# Shaping a minibinder against Gluconobacter acylphosphatase

Target, acylphosphatase from Gluconobacter: MVREIRLEGHFDPERLRAFAMARARLLAIEITEMSVSQTRFTARIEGEDVLLGMFEMACLLGPSGCLVTHVETCA

Starting binder, 89 residues: SKMYLAMAEEAGANILKDAKNPNTTKEQVQIRISQLAGFVESIDDPGNKKVRKVKKAARQLLKDSKGAKDNADLRIALNAYQAKMKEIL

The two are predicted to dock like this:
């Protein structure tokens, strides 16, 4: 399964990027593309559908210093 | 659901760090608490006692956050949530 995630908010880009990579490793999914800025997070992810959903929810919660204000992809 | 419960505990710890940061507003912490409560509520394992207890703890955290006047009140609520999570898990 392949999904694209788009989140808007107020982010620490390095912290959010590290969080996403660590979570993908934990869930055994692949991030094929990722872009993180102070206001946007986008990612293309591949893996088991249930695990992709868990990754999306993990990113919504995010690490400290990251607040999601808008979600464009909900699985 | 063991991983979902671990995520709920980790998220609580991260929100507590935000509540200790003087640059984070009360409103931002409240939004994160609401997101955590929504995540916990979405866990579909009704026969699991730990899941039910965590849902109860998250509902209490959300309720306490709505009555909070500042980040100090939010830190009290988050610390109580974290203590309850350690008891459950």
């Amino acid at each position: 399964m392949v999904r694209e995630i788009r989140l808007e908010g107020h982010f620490d880009p390095e912290r959010l990027r590290a969080f996403a990579m660590a979570r993908a490793r934990l869930l055994a999914i692949e991030i094929t593309e990722m872009s993180v800025s102070q206001t946007r997070f986008t990612a293309r992810i591949e893996g088991e559908d249930v695990l992709l959903g868990m990754f999306e929810m993990a990113c919504l919660l995010g690490p400290s210093g990251c607040l999601v204000t808008h979600v464009e992809t909900c699985a | 659901s063991k991983m979902y419960l671990a995520m709920a505990e980790e998220a609580g710890a991260n929100i507590l760090k935000d509540a200790k940061n003087p640059n984070t507003t009360k409103e931002q912490v409240q939004i994160r608490i609401s997101q955590l409560a929504g995540f916990v509520e979405s866990i579909d394992d009704p026969g699991n006692k730990k899941v039910r207890k965590v849902k109860k703890a998250a509902r209490q955290l959300l309720k306490d956050s709505k009555g909070a006047k500042d980040n100090a009140d939010l830190r009290i609520a988050l610390n109580a949530y974290q203590a309850k999570m350690k008891e459950i898990l």

The site on the target combines a largely hydrophobic helical surface (M54, M57, A58, L60 and L61), a loop from G62 to G65, and a strand from C66 to V68. Target R23 adds a positive charge nearby. The binder faces this site with its first two helices.

All structures here are computed, and every effect on binding is a judgement drawn from a predicted interface, with nothing measured. Each trial makes substitutions in the best binder so far, called the reference, and is compared with it.

## Trial 1: G67→K

Q: Binder G67, in helix 3, has no lasting contact with the target. Does G67→K favour predicted binding or disfavour it?

A: Neither, it seems. The lysine finds no steady partner on the target either, which probably explains the indifference. The reference keeps glycine.

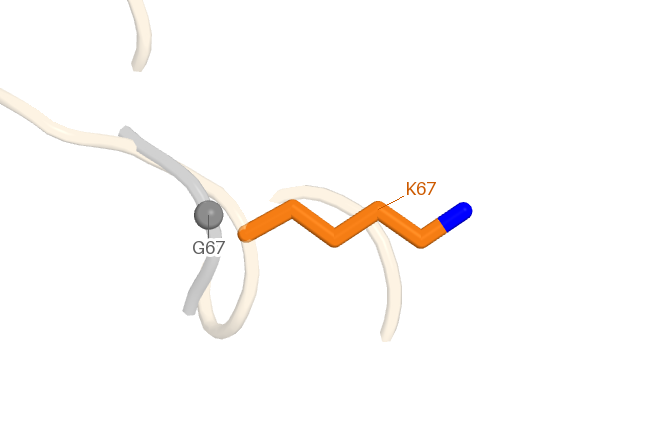
G67→K, with the old residue in gray and the new in orange; target residues, blue in close-ups, are too distant to appear here. The close-ups each come from a single predicted structure, whose polar contacts are dashed; the text goes by what most predictions agree on, which may be fewer bonds.

## Trial 2: T24→F

Q: Binder T24 sits in a loop and does not consistently touch the target. In which direction does T24→F shift affinity?

A: Upward; predicted affinity rises. F24 rests against target G65, and binder R32 gains a hydrogen bond to the backbone of target C66. Glycine leaves its backbone exposed, plausibly offering a flat seat for the ring. This design becomes the reference.

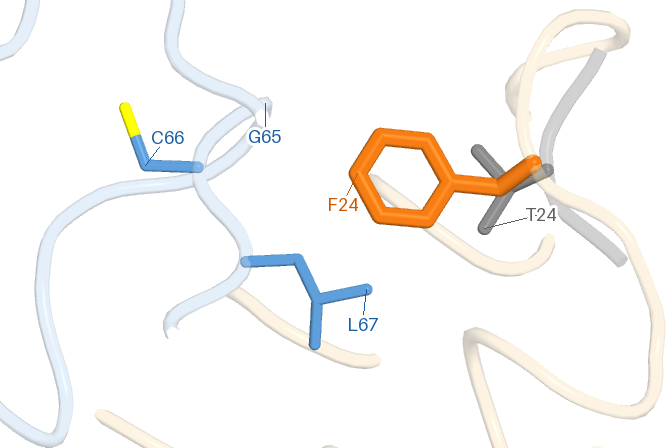
T24→F beside target G65, C66 and L67.

## Trial 3: A11→W

Q: Binder A11, in helix 1, packs against target L61. True or false: A11→W strengthens binding.

A: False; predicted binding gets much weaker. The binder can no longer be placed reliably on the target. Tryptophan is probably too large for a spot where the helix passes close to target L61, so alanine stays.

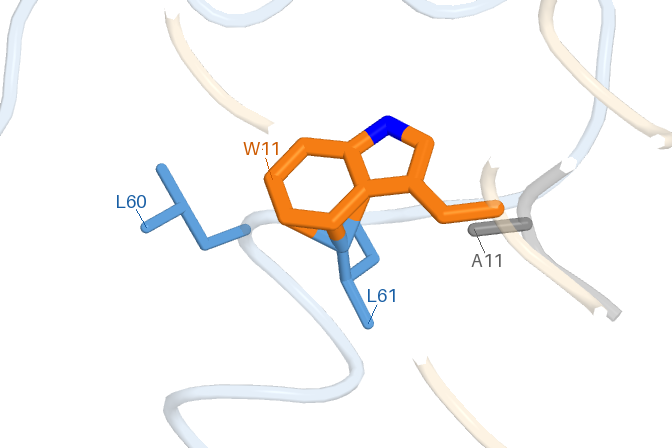
A11→W with target L60 and L61.

## Trial 4: K17→E + S34→K

Q: Binder K17, in helix 1, lies against target S64, while S34, in helix 2, has no regular partner. Does K17→E + S34→K sacrifice binding strength?

A: No, computed strength improves. E17 keeps the contact with target S64 and adds a hydrogen bond to it, while binder N14 gains one to the backbone of target G62. K34 remains unengaged. A carboxylate is a good acceptor for a serine hydroxyl, but the trial does not separate the two substitutions. Both enter the reference.

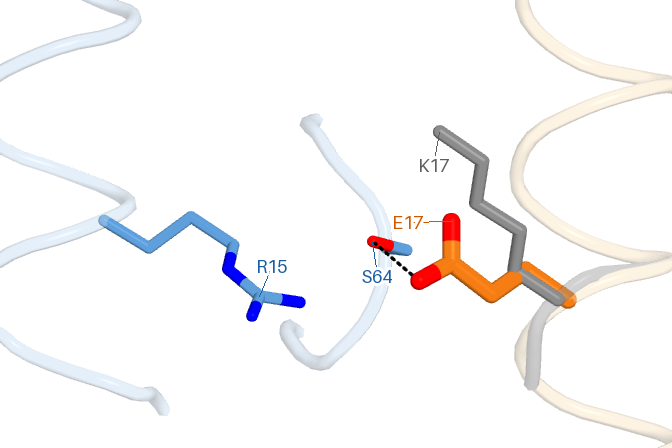
K17→E near target R15 and S64.

## Trial 5: E10→Q + E17→Q

Q: In binder helix 1, E10 forms a salt bridge with target R23, and E17 hydrogen-bonds to target S64. Does E10→Q + E17→Q favour binding or disfavour it?

A: The prediction is that it disfavours it. Q10 loses its hold on the target, and Q17 only grazes S64. Glutamine is about the size of glutamate but neutral, so charge probably matters at one or both positions. The reference keeps both glutamates.

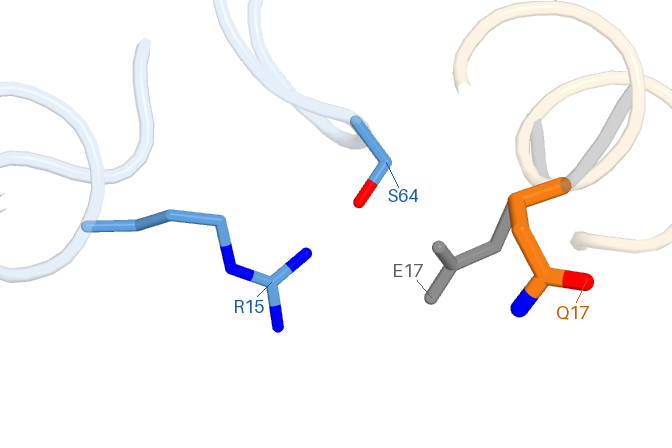
E17→Q near target R15 and S64.

## Trial 6: M7→V

Q: Binder M7, in helix 1, nestles against target M57 and A58. Which way does M7→V move affinity?

A: Downward; modelled affinity drops sharply. V7 gives up those contacts and merely brushes target L61. The short, branched valine seems unable to reach the hydrophobic surface that flexible methionine covers, and it is also less suited to a helix. M7 stays.

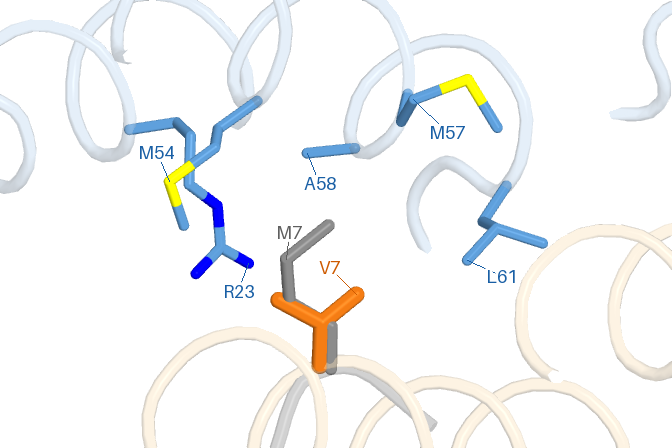
M7→V among target R23, M54, M57, A58 and L61.

## Trial 7: F24→Y + F39→G

Q: Binder F24 covers target G65, and F39, in helix 2, presses on target M57 and L61. True or false: F24→Y + F39→G strengthens binding.

A: False; binding is predicted to be far weaker, and no dependable arrangement of the complex emerges. Glycine removes a large hydrophobic side chain and can loosen a helix, whereas tyrosine only adds a hydroxyl. That makes position 39 the likelier cause, though neither substitution is tested alone. Both are dropped.

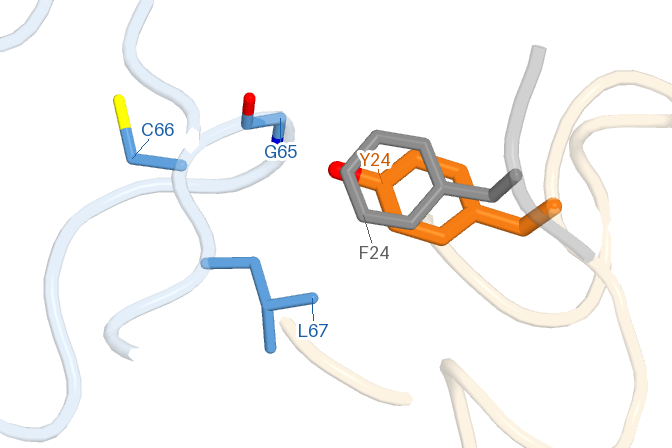
F24→Y beside target G65, C66 and L67.

## Trial 8: Q35→L + L36→Y

Q: In binder helix 2, Q35 hydrogen-bonds to the backbone of target V68, and L36 just reaches target L61. Does Q35→L + L36→Y sacrifice binding strength?

A: Yes, a great deal of predicted strength is lost, and the binder's position becomes uncertain. A leucine side chain cannot hydrogen-bond to the strand, and tyrosine may crowd the surface around target L61. Either could be responsible, and neither is kept.

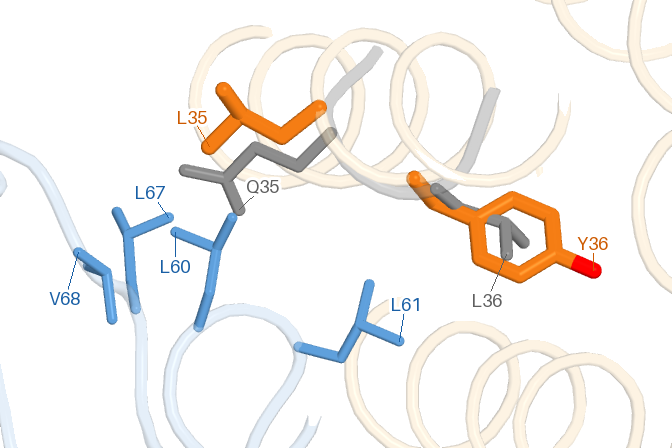
Q35→L + L36→Y laid onto the reference's pose, with target L60, L61, L67 and V68.

## Trial 9: N14→L

Q: Binder N14, in helix 1, touches target P63 and S64 and hydrogen-bonds to the backbone of G62. Does N14→L favour binding or disfavour it?

A: It disfavours it, as modelled. L14 makes a backbone hydrogen bond to target S64, but the asparagine's contacts are gone. This loop, with its exposed polar backbone, appears to suit a small amide better than a hydrocarbon. N14 remains.

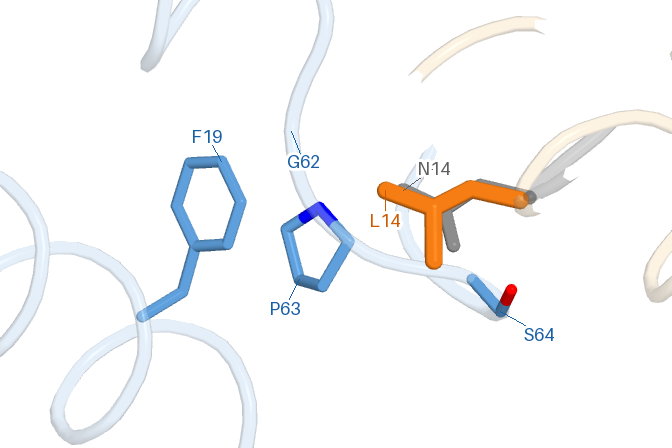
N14→L with target F19, G62, P63 and S64.

## Trial 10: A11→W + D18→Q

Q: In binder helix 1, A11 meets target L61, while D18 touches target S64 and hydrogen-bonds to the backbone of G65. In which direction does A11→W + D18→Q shift affinity?

A: Downward; expected affinity falls steeply, with no trustworthy docking. A11→W does this alone in trial 3, so crowding could explain the whole result, and the effect of D18→Q remains unknown. The reference is unchanged.

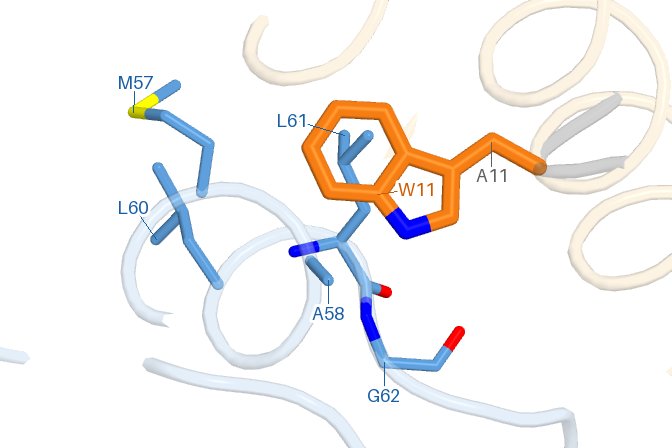
A11→W laid onto the reference's pose, with target M57, A58, L60, L61 and G62.

## Trial 11: R32→L + F39→L

Q: Binder R32, in helix 2, hydrogen-bonds to the backbone of target L61, G62 and P63 and leans on L67. Binder F39 covers target M57 and L61. True or false: R32→L + F39→L strengthens binding.

A: False; computed binding weakens greatly. L32 still touches target L67 but loses the hydrogen bonds. L39 meets target M57, L60 and L61, while binder Y4 and L36 gain packing against target M57 and L61, respectively. The added hydrophobic contact apparently cannot replace arginine's grip on the backbone, although losing the ring at 39 may also cost something. Neither substitution is retained.

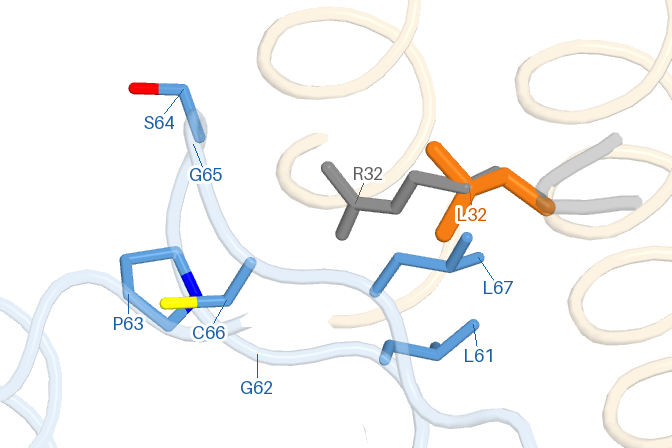
R32→L beside the target stretch from L61 to L67.

## Trial 12: Y4→E

Q: Binder Y4, early in helix 1, lies against target M54. Does Y4→E sacrifice binding strength?

A: No, predicted strength improves greatly, and the variant becomes the reference. E4 hardly reaches target M54, so the contacts do not explain the gain. Glutamate near the start of a helix can stabilise it, but here that is conjecture.

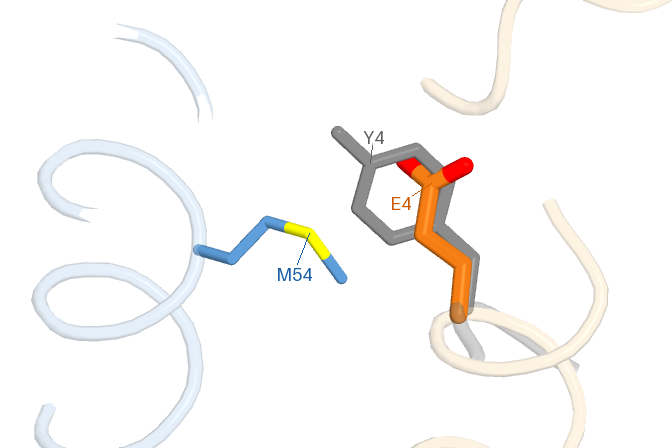
Y4→E next to target M54.

## Trial 13: A58→S

Q: The binder's own A58, in helix 3, makes no stable contact with the target. Does A58→S favour modelled binding or disfavour it?

A: Apparently neither. Serine is equally uninvolved, and a small change away from the interface probably has little to act on. The reference retains alanine.

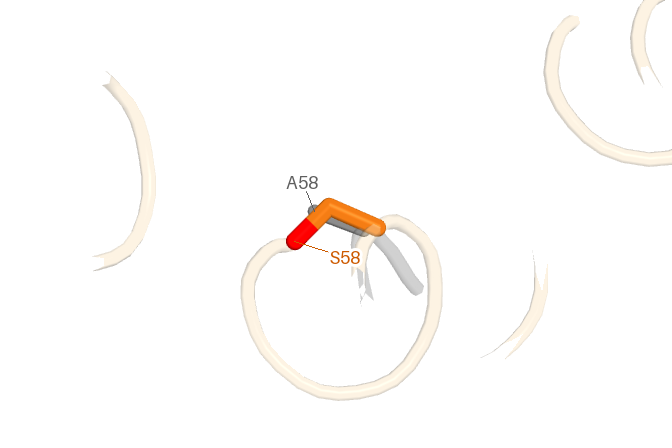
Binder A58→S, with no target residue near enough to draw.

## Trial 14: A11→S

Q: Binder A11 sits against target L61. Which way does A11→S shift affinity?

A: Neither way; predicted affinity is about the same. S11 preserves the contact with target L61. Set beside the tryptophan result, this suggests that small size matters more here than hydrophobicity. Alanine stays in the reference.

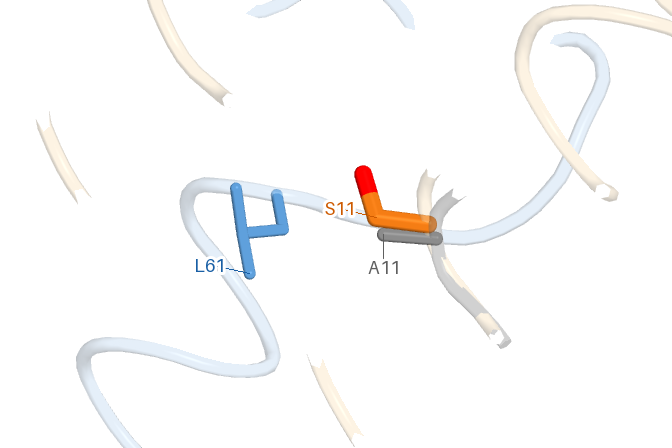
A11→S against target L61.

## Trial 15: F39→H

Q: Binder F39 lies across target M57 and L61. True or false: F39→H strengthens binding.

A: False; binding is expected to weaken. H39 touches the same target residues, but its smaller, more polar ring is probably a poorer match for their hydrophobic side chains. Phenylalanine is kept.

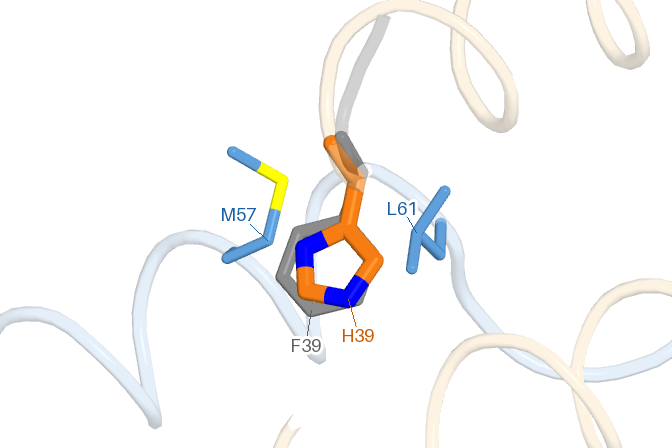
F39→H against target M57 and L61.

## Trial 16: A11→F + D18→H

Q: Binder A11 contacts target L61, and binder D18 engages target S64 and the backbone of G65. Does A11→F + D18→H sacrifice binding strength?

A: Yes, modelled strength falls heavily, and the binder has no well-defined placement. Another bulky ring at 11 fits the idea of crowding, though histidine may also disrupt the hydrogen bond made by D18. Both substitutions are discarded.

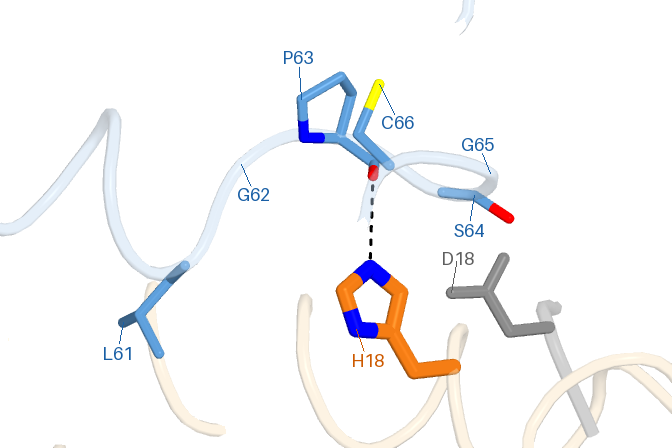
D18→H beside the target stretch from L61 to C66.

## Trial 17: Q28→D + Q35→N

Q: In binder helix 2, Q28 rests on target L67, and Q35 hydrogen-bonds to the backbone of target V68. Does Q28→D + Q35→N favour predicted binding or disfavour it?

A: Neither, it seems. Both shorter residues keep those contacts, which may be why little changes. Binder M7 also picks up target L61, and binder N14 trades packing against target S64 for hydrogen bonding to it. The reference keeps both glutamines.

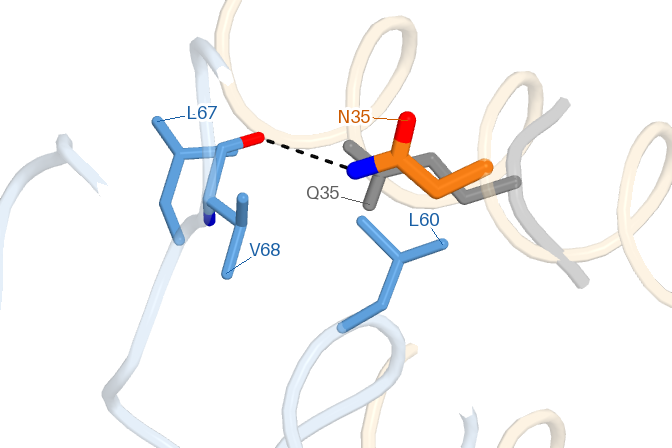
Q35→N with target L60, L67 and V68.

## The resulting design

The best design is the one from trial 12. It carries Y4→E + K17→E + T24→F + S34→K and is predicted to bind far better than the starting binder, through an interface modelled with confidence.

Final sequence: SKMELAMAEEAGANILEDAKNPNFTKEQVQIRIKQLAGFVESIDDPGNKKVRKVKKAARQLLKDSKGAKDNADLRIALNAYQAKMKEIL

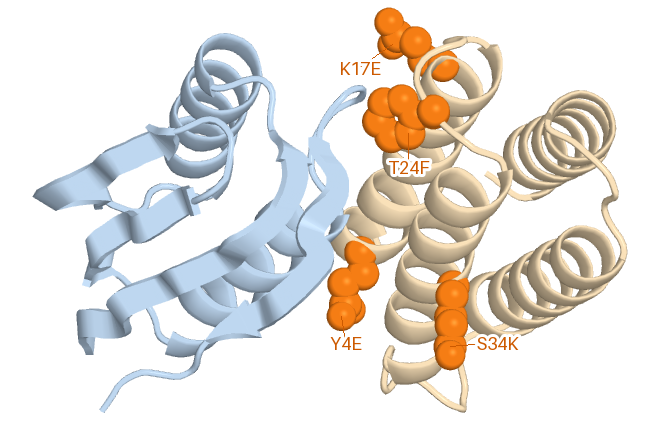
The final complex, with the target pale blue, the binder pale orange and the side chains that differ from the start as orange spheres.

## What this target wants from a binder

On the target's helical surface, the predictions favour hydrophobic side chains with enough reach: binder M7 against target M57 and A58, and binder F39 against target M57 and L61. Binder position 11, facing target L61, is best kept small, as alanine or serine.

Along the target's loop and strand, they favour polar side chains that can hydrogen-bond. Binder R32 holds the backbone from L61 to P63, D18 that of G65, and Q35 that of V68, while N14 and E17 meet the loop around S64. Binder E10 pairs with target R23. Except for N14, the evidence for these residues comes from paired substitutions. Shorter polar residues at binder positions 28 and 35 are tolerated together.

At the binder's margins, the predictions favour phenylalanine at 24, over target G65, and glutamate at 4, for reasons the contacts leave open. The substitutions tried in helix 3 make little difference.

The predictions argue against an aromatic ring at binder position 11, valine at 7, leucine at 14 and histidine at 39. They also disfavour neutralising E10 and E17 together, and the combinations that trade the hydrogen bonding of R32 or Q35 for leucine.